Side-chain replacements in a nanobody modelled against a DUF6634 family protein

Target, a DUF6634 family protein from Phyllobacteriaceae (possibly a single domain of it): GSLPEELAGVEPPILDRWAPAFGNNVFLVGLSTGHPKLIGENRLISTSELMLVSEDQTWARTLSRWYRLGREVSRTELDG

Starting binder, a 123-residue nanobody (VHH): QVQLQESGGGLVQAGGSLRLSCAASGRTDSLFDMGWFRQAPGKEREFVTAILLSVGLRNYADSVKGRFTISRDNAKNTAYLQMNSLKPEDTAVYYCAGRLNISADDTKYKYYWGQGTQVTVSS

Modelled complex:
């Protein structure tokens, strides 16, 4: 869907190549660009607890902040 | 409380390949990622690549994309860096690095560092 009104005038970080991750709660991992506390492009991060994800997976809200979502990482891109 | 032991550096001709290894010991169940930085003489240490240990998500600096591949073997707590198509500008000391407890809500990162291994690419 469309970008929520709460994001108007806000520059949320982009989380690209993201995936859900599981511990005591559900959170996201991915490559962050534009994070206000993590300078640089495509920084590996985990987020705080995931609260909301849009149906079209273009944005998410964690306990801490909004993220604009890039592409979900594919299974073939994972593994080492 | 994490120790990183590197190996695999050396001298190679341009166009050649090397494989670096980094073995982690200690409280390795707390590691979020492993990767490499490098430092050429007179330059700042720069990011090269990292891999998220739980799922294998990888990141590469633009200067090495397509030439370097990071992988891991979780059973051995070891990351590997395959460096292909090496260029003289890849010459540097390569440092294995790892991070614990990474969260966007916690901006205080503690890097653990290996001792460094010299990679020299002759023209």
């Amino acid at each position: 869907g469309s970008l929520p009104e709460e994001l108007a005038g806000v520059e949320p970080p982009i989380l690209d190549r993201w995936a859900p991750a599981f511990g005591n709660n559900v959170f996201l991992v991915g490559l962050s660009t534009g994070h206000p506390k993590l300078i640089g492009e495509n920084r590996l991060i985990s987020t705080s607890e995931l609260m909301l994800v849009s149906e079209d997976q273009t944005w998410a809200r964690t306990l801490s902040r909004w993220y604009r979502l890039g592409r979900e990482v594919s299974r073939t891109e994972l593994d080492g | 409380q994490v120790q990183l032991q590197e190996s695999g550096g050396g001298l190679v001709q341009a166009g050649g390949s090397l494989r670096l290894s980094c073995a982690a010991s200690g409280r390795t169940d707390s590691l979020f990622d492993m990767g490499w930085f490098r430092q050429a003489p007179g330059k700042e240490r720069e990011f090269v690549t990292a891999i998220l240990l739980s799922v294998g998500l990888r990141n590469y600096a633009d200067s090495v994309k397509g030439r370097f591949t990071i992988s891991r073997d979780n059973a051995k707590n070891t990351a590997y860096l395959q460096m292909n198509s090496l260029k003289p500008e890849d010459t540097a000391v390569y440092y294995c690095a790892g991070r614990l407890n990474i969260s966007a809500d916690d901006t205080k990162y503690k890097y653990y560092w290996g001792q460094g291994t010299q990679v020299t690419v002759s023209s």

The site is built around target strands that carry F27, V29, L31 and N42 to S46. Nearby are loops bearing H35, K37, L38 and S48, a strand with R65 and Y67, and helical L78. Residues are numbered sequentially along each chain, not by an antibody scheme. All structures and effects on binding are computed estimates, and none has been measured. Each variant is built on and compared with the working design, the best so far. This is initially the starting nanobody, which has no reliable pose on the target.

G56→I on the binder: predicted binding is down against the working design. The replacement puts a branched side chain on a flexible CDR2 position. Neither form docks convincingly, so contacts cannot explain the drop.

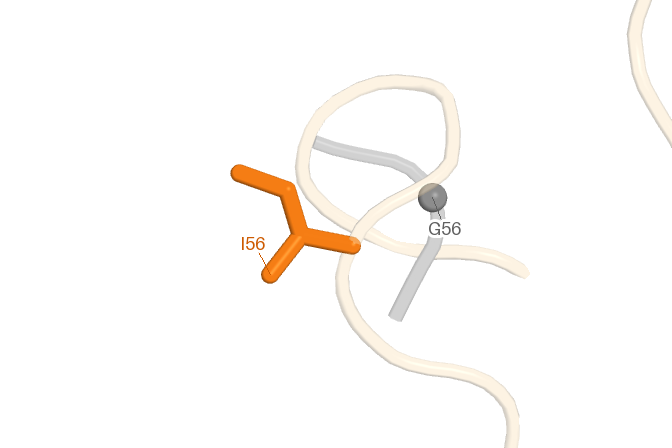
G56→I, with the old binder superposed on the new pose and no target residue near enough to draw; close-ups show old side chains in gray, new ones in orange and target residues in blue. Each close-up shows one of several predicted models, with close polar atoms joined by dashes; a bond that most other predictions lack is treated as absent in the text.

For I51→W + D105→S, the affinity prediction reads lower. The pair adds bulk to CDR2 and removes a negative charge from CDR3. The pose remains uncertain, and the two effects cannot be separated.

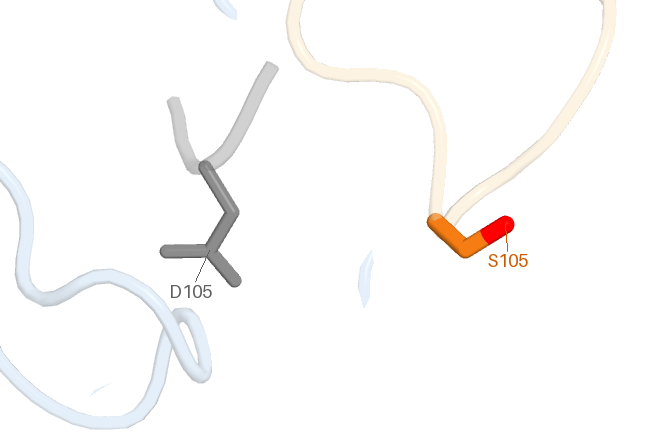
D105→S, with the old binder superposed on the new pose and no target residue in range.

With L52→G + G56→D introduced, predicted affinity falls. CDR2 loses a hydrophobic side chain and gains an acidic one, again without a dependable pose to interpret.

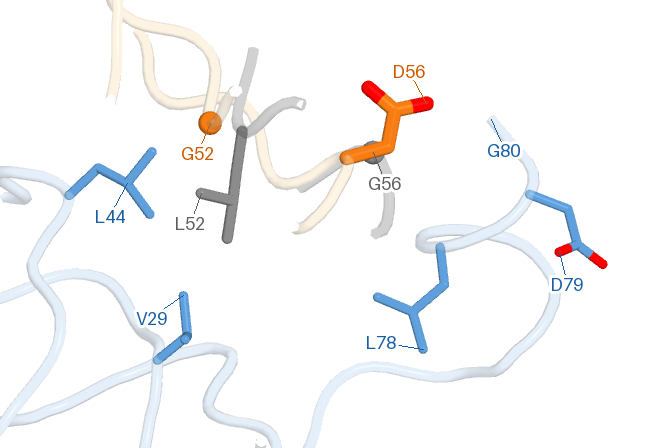
L52→G and G56→D beside target V29, L44, L78, D79 and G80.

Consider K108→D, which tends to improve predicted binding and is carried forward. The nanobody now takes up a defined pose, although D108, in CDR3, makes no consistent target contact. The charge reversal may suit a site that includes the basic target residues K37, R43 and R65, but no direct pairing shows this.

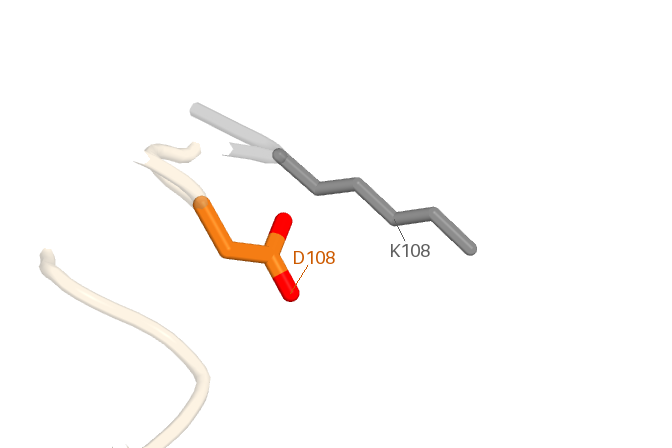
K108→D, with the old binder superposed on the new pose and no target residue in range.

N59→D + Y109→R on the binder: predicted binding is sharply down, and the pose becomes unreliable. In the working design, N59 of CDR2 lies against target L31 and hydrogen-bonds to the backbone of target N42, while Y109 of CDR3 grazes target L44, I45 and S46. Aspartate lacks the amide's hydrogen-bond donor, and arginine brings charge to a partly hydrophobic surface. Either could be responsible.

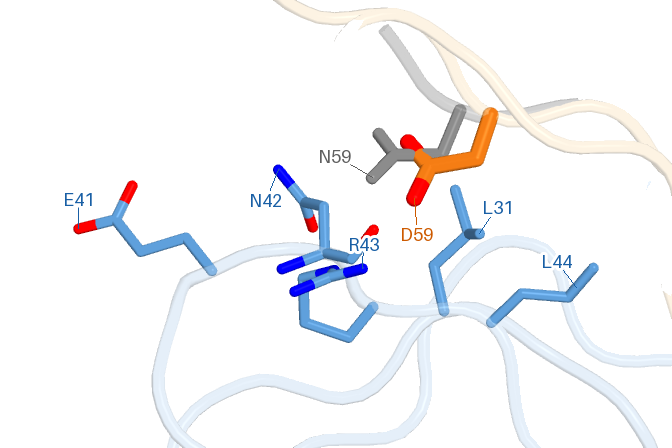
N59→D beside target L31, E41, N42, R43 and L44.

For F32→Y + L53→W + V55→F + N101→H, the affinity prediction reads much lower. Before the change, F32 of CDR1 rests on target L44, I45 and S46, V55 brushes target L78 and D79, N101 just reaches target S46, and L53 has no regular partner. Afterwards no pose is trustworthy. Every replacement adds bulk, so crowding is plausible, though it cannot be traced to one position.

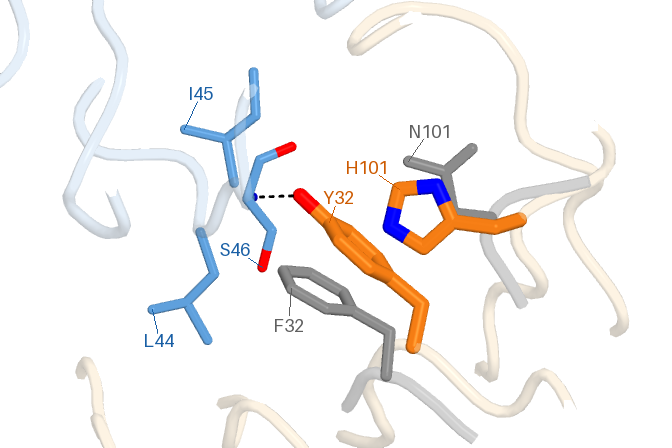
F32→Y and N101→H beside target L44, I45 and S46.

With A50→V + R99→H introduced, predicted affinity falls steeply and the defined pose is lost. A50 of CDR2 only skims target L44. R99 of CDR3 hydrogen-bonds to the backbone of that leucine, despite lying near the like charge of target R43. The shorter histidine may not reach the backbone, or valine may crowd the leucine.

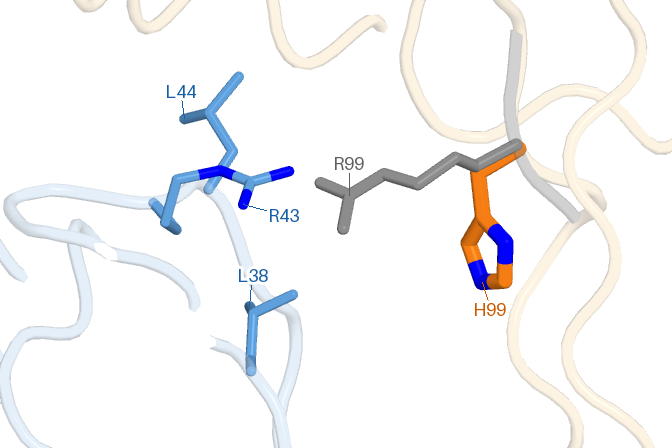
R99→H, with the variant superposed on the earlier design's pose, beside target L38, R43 and L44.

Consider V55→N, which leaves predicted binding about the same and is not retained. Valine touches target L78 and D79 only lightly, whereas asparagine settles against L78. In this pose, the CDR2 position appears to tolerate a small polar side chain.

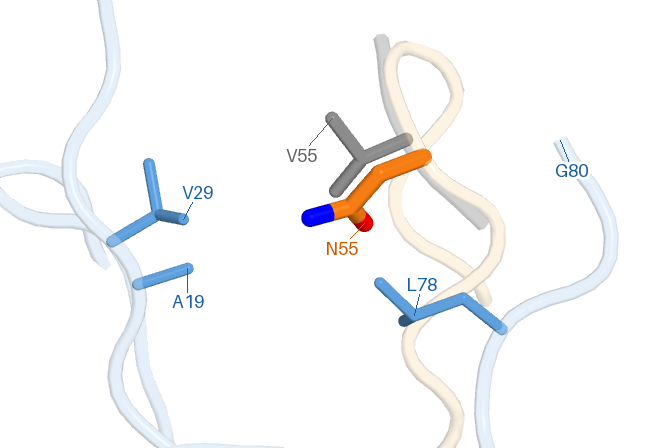
V55→N beside target A19, V29, L78 and G80.

L52→S + S54→I + N101→D + I102→K on the binder: predicted binding is up, and this becomes the working design. In CDR2, L52 had covered target V29 and L44. Serine keeps the L44 contact, and binder V55 and L57 now meet V29. I54 lies against target F27, where serine had no steady partner. In CDR3, D101 gives up the faint contact with target S46, while K102, unlike isoleucine, grazes target N25, F27, S46 and T47. Binder F32 leaves target L44 and I45. A better fit of CDR2 to the hydrophobic strand surface is a reasonable inference, but no single replacement can be credited.

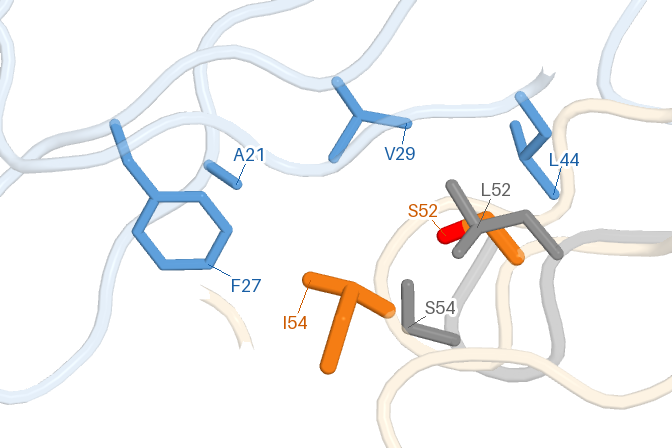
L52→S and S54→I beside target A21, F27, V29 and L44.

For G56→T + K102→I, the affinity prediction reads far lower, with no dependable pose. G56 had been just within reach of target L78, and K102 had made its light contacts around target F27 and S46. A branched residue in CDR2 and the loss of the lysine are both possible causes.

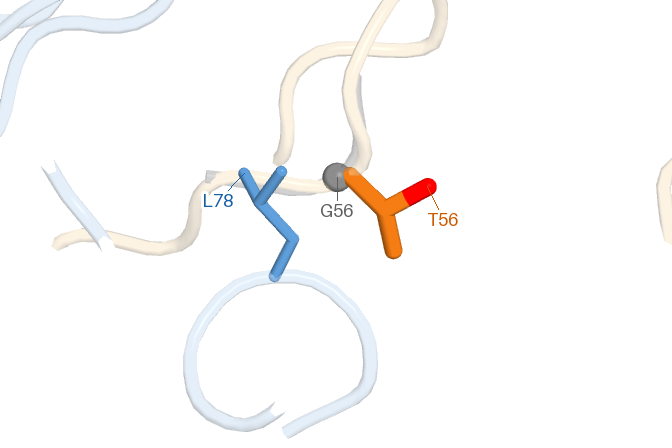
G56→T beside target L78.

With N59→Y introduced, predicted affinity falls sharply. Tyrosine lies against target R17, L31 and L44 and hydrogen-bonds to the R17 backbone, but the bond to the target N42 backbone is gone. Binder S52 loses target L44, binder L57 loses target V29 and G30, and binder K65 approaches the like charge of target R17. The ring seems to displace CDR2. Together with the aspartate variant, this suggests that position 59 needs a compact, neutral amide.

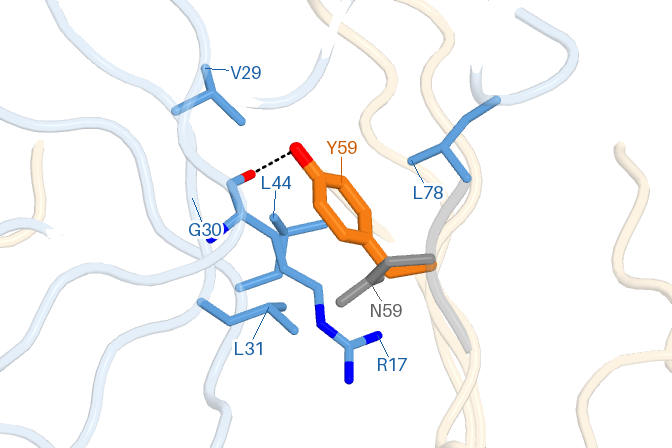
N59→Y, with the old binder superposed on the new pose, beside target R17, V29, G30, L31, L44 and L78.

Consider G56→P + R99→L, which greatly worsens predicted binding and leaves the pose undefined. Proline constrains the CDR2 backbone where glycine had skimmed target L78. Leucine cannot supply the arginine side chain's hydrogen bond to the target L44 backbone. Removing the like charge near target R43 evidently does not offset the combined cost.

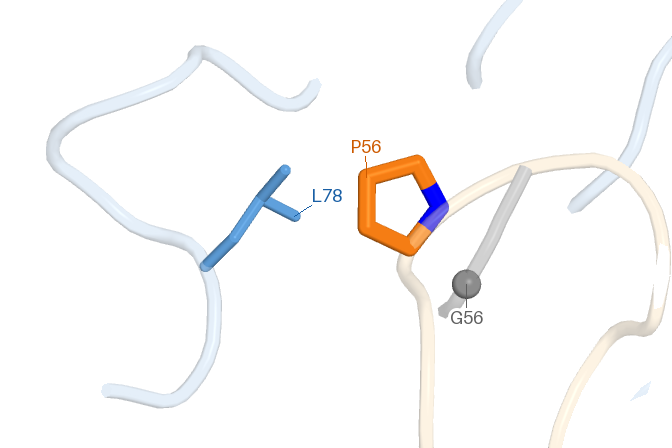
G56→P beside target L78.

G56→V on the binder: predicted binding is far down, and the pose is again uncertain. Because this replacement stands alone, it shows that position 56 matters despite its marginal contact with target L78. The loop probably needs glycine's backbone freedom or small size, which would fit the isoleucine, aspartate, threonine and proline variants too.

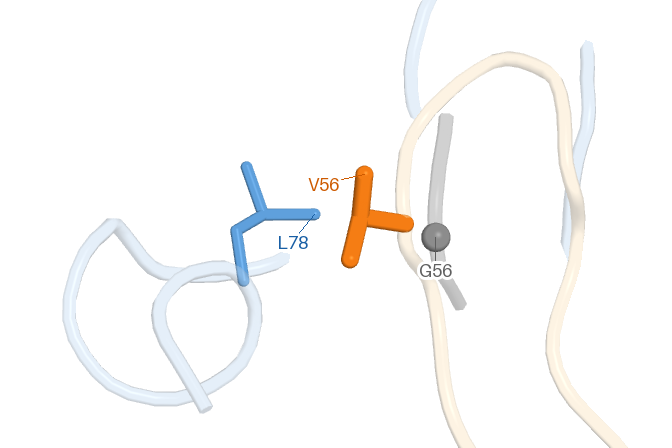
G56→V beside target L78.

For S52→I + I54→S + K102→I + D108→A, the affinity prediction reads lower. I52 adds target V29 to the L44 contact, and binder F32 regains target I45. However, S54 no longer reaches target F27, I102 loses the lysine's light contacts, and A108 loses the aspartate's slight touch on target K37. Binder D33 also leaves target L44, and binder V55 leaves target V29. The extra packing at position 52 does not appear to repay these losses.

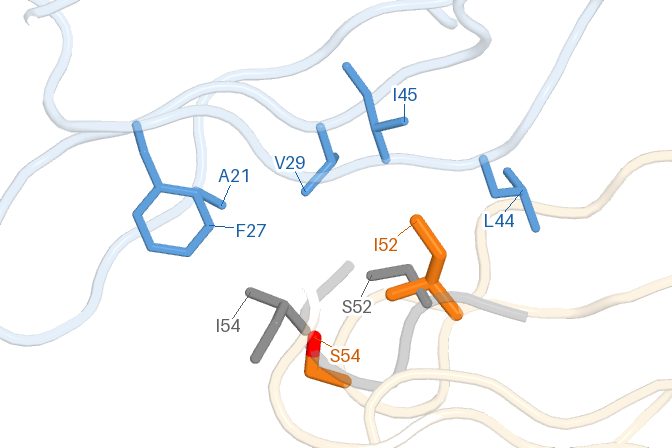
S52→I and I54→S beside target A21, F27, V29, L44 and I45.

With F32→N + S103→D introduced, predicted affinity rises, and both are kept. F32 had been only brushing target F27 and S46, and asparagine retains the touch on S46. D103, in CDR3, just reaches target S48 and S64, where serine had no steady contact. The clearer changes lie further along that loop: binder D105 forms a backbone hydrogen bond with target K37, and binder Y109 comes to rest on target H35 and K37. The pair may help CDR3 settle against this target loop.

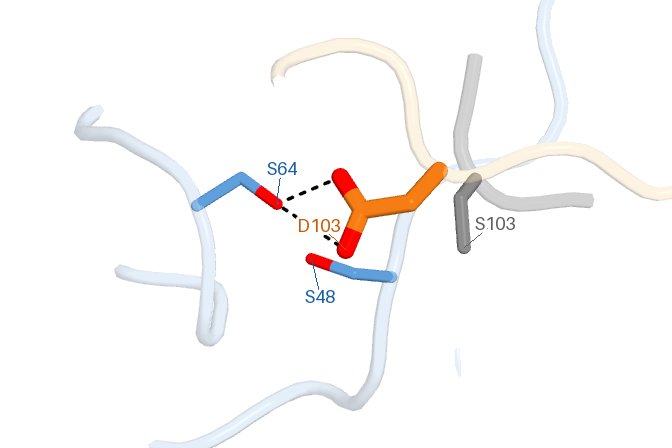
S103→D beside target S48 and S64.

Consider L100→S + Y109→F, which tends to improve predicted binding and gives the new working design. CDR3 position 100 has no consistent target contact in either form, and F109 sits on the same target residues as tyrosine: H35, K37, L38 and I45. Contacts at these positions do not explain the gain, although the hydroxyl seems dispensable. In this design, binder D103 is closely engaged, with a salt bridge to target R65 and hydrogen bonds to target H35 and Y67.

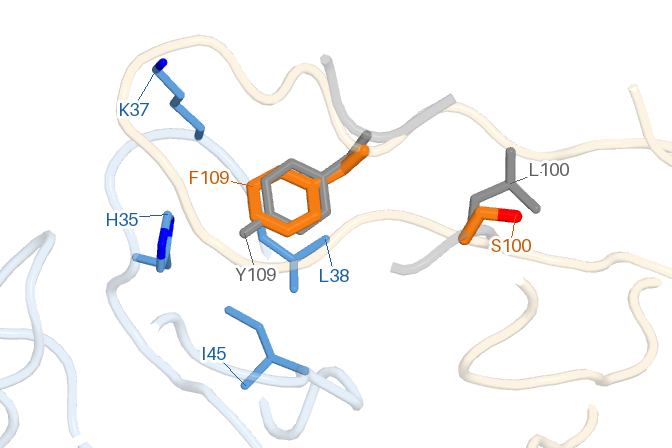
Y109→F and L100→S, with target H35, K37, L38 and I45.

V55→I + R58→M + F109→W + Y111→R on the binder: predicted binding is down. In CDR2, I55 keeps target V29 but trades A21 for L78, and M58 lies against target D79, where arginine had grazed E77 to G80. In CDR3, W109 loses the phenylalanine's packing and R111 loses the tyrosine's hydrogen bond to target R43. Binder D103 shifts toward target T47, giving up I45 and its backbone bonds with S48 and S64. Binder R72 gains a salt bridge to target D79 and binder N32 packs against target S46, but the loosening of CDR3 probably outweighs these gains.

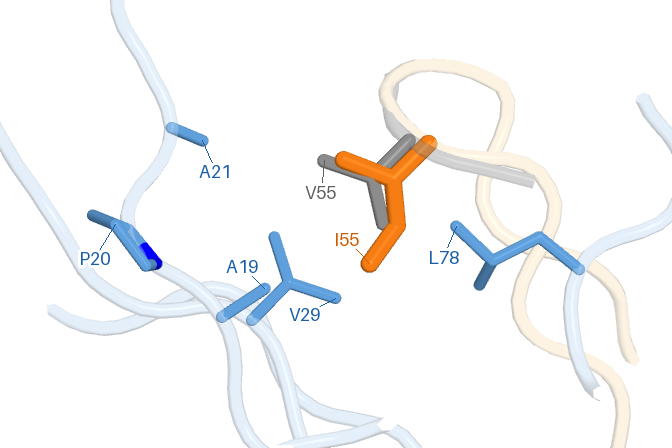
V55→I beside target A19, P20, A21, V29 and L78.

For G56→N + L57→Y, the affinity prediction reads much lower. N56 still skims target L78 but no longer E77. L57 had fitted against target G30, L31, L44 and L78. Tyrosine loses G30, extends to target R17 and V73, and hydrogen-bonds to the R17 backbone. As with N59→Y, reaching that arginine accompanies a poorer prediction, though losing the glycine could account for the result here.

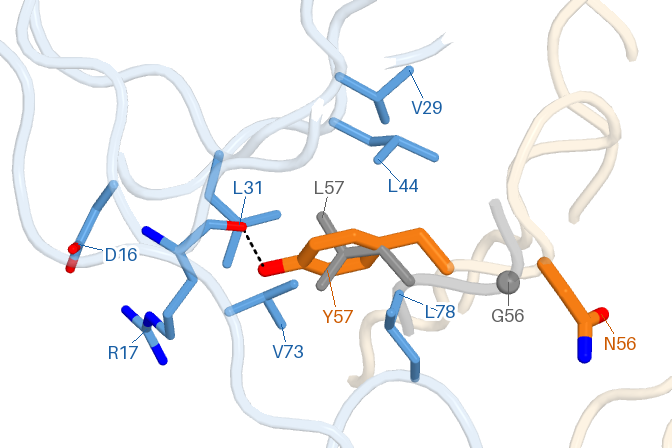
L57→Y and G56→N beside target D16, R17, V29, L31, L44, V73 and L78.

With Y111→H introduced, predicted affinity falls. Histidine does not keep the hydrogen bond to target R43 and finds no other steady partner. Elsewhere in CDR3, K102 comes off target F27 and S46, and D103 no longer packs against target H35. The tyrosine's reach and hydroxyl may therefore help hold the whole loop, consistent with the R111 variant.

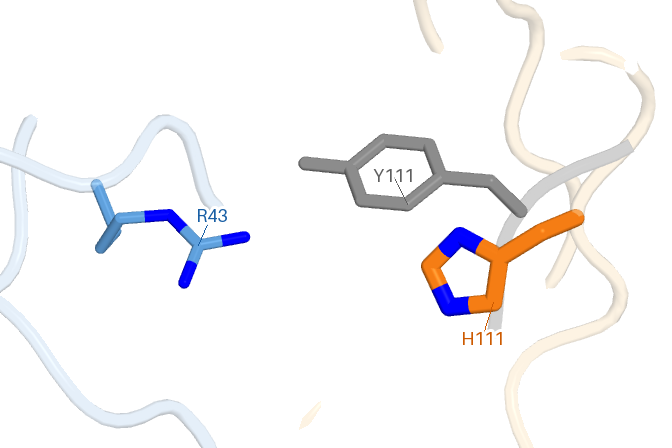
Y111→H beside target R43.

The best design overall carries F32→N + L52→S + S54→I + L100→S + N101→D + I102→K + S103→D + K108→D + Y109→F. It is predicted to bind far better than the starting nanobody, with a confidently modelled interface.

Final binder: QVQLQESGGGLVQAGGSLRLSCAASGRTDSLNDMGWFRQAPGKEREFVTAISLIVGLRNYADSVKGRFTISRDNAKNTAYLQMNSLKPEDTAVYYCAGRSDKDADDTDFKYYWGQGTQVTVSS

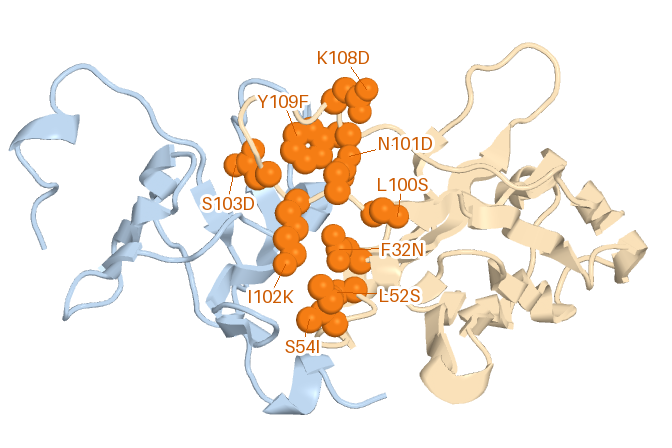
The final complex, with the target in pale blue, the binder in pale orange and side chains that differ from the start as orange spheres.

The predictions favor a binder that covers the target's hydrophobic strand surface with modestly sized side chains, mostly from CDR2. Binder I54 meets target F27, V55 meets target A21 and V29, and L57 meets target G30, L31, L44 and L78, while binder S52 and D33 lie against target L44. Glycine is preferred at binder position 56. The target backbone is engaged at N42 by the amide of binder N59, and at L44 by the long side chain of binder R99.

In CDR3, the predictions favor an aspartate at 103, which pairs with target R65, hydrogen-bonds to target H35 and Y67, and makes backbone bonds with target S46, S48 and S64. Binder K102 rests on target F27 and S46, and binder D105 makes a backbone bond with target K37. Phenylalanine at 109 suits target H35, K37, L38 and I45, tyrosine at 111 reaches target R43, and aspartate is preferred to lysine at 108. The changes to avoid are replacing G56, putting tyrosine at 59 and putting histidine at 111. On weaker evidence from combined variants, the predictions also disfavor replacing R99 or K102, adding aromatic bulk elsewhere in CDR2, and placing tryptophan or arginine at 109.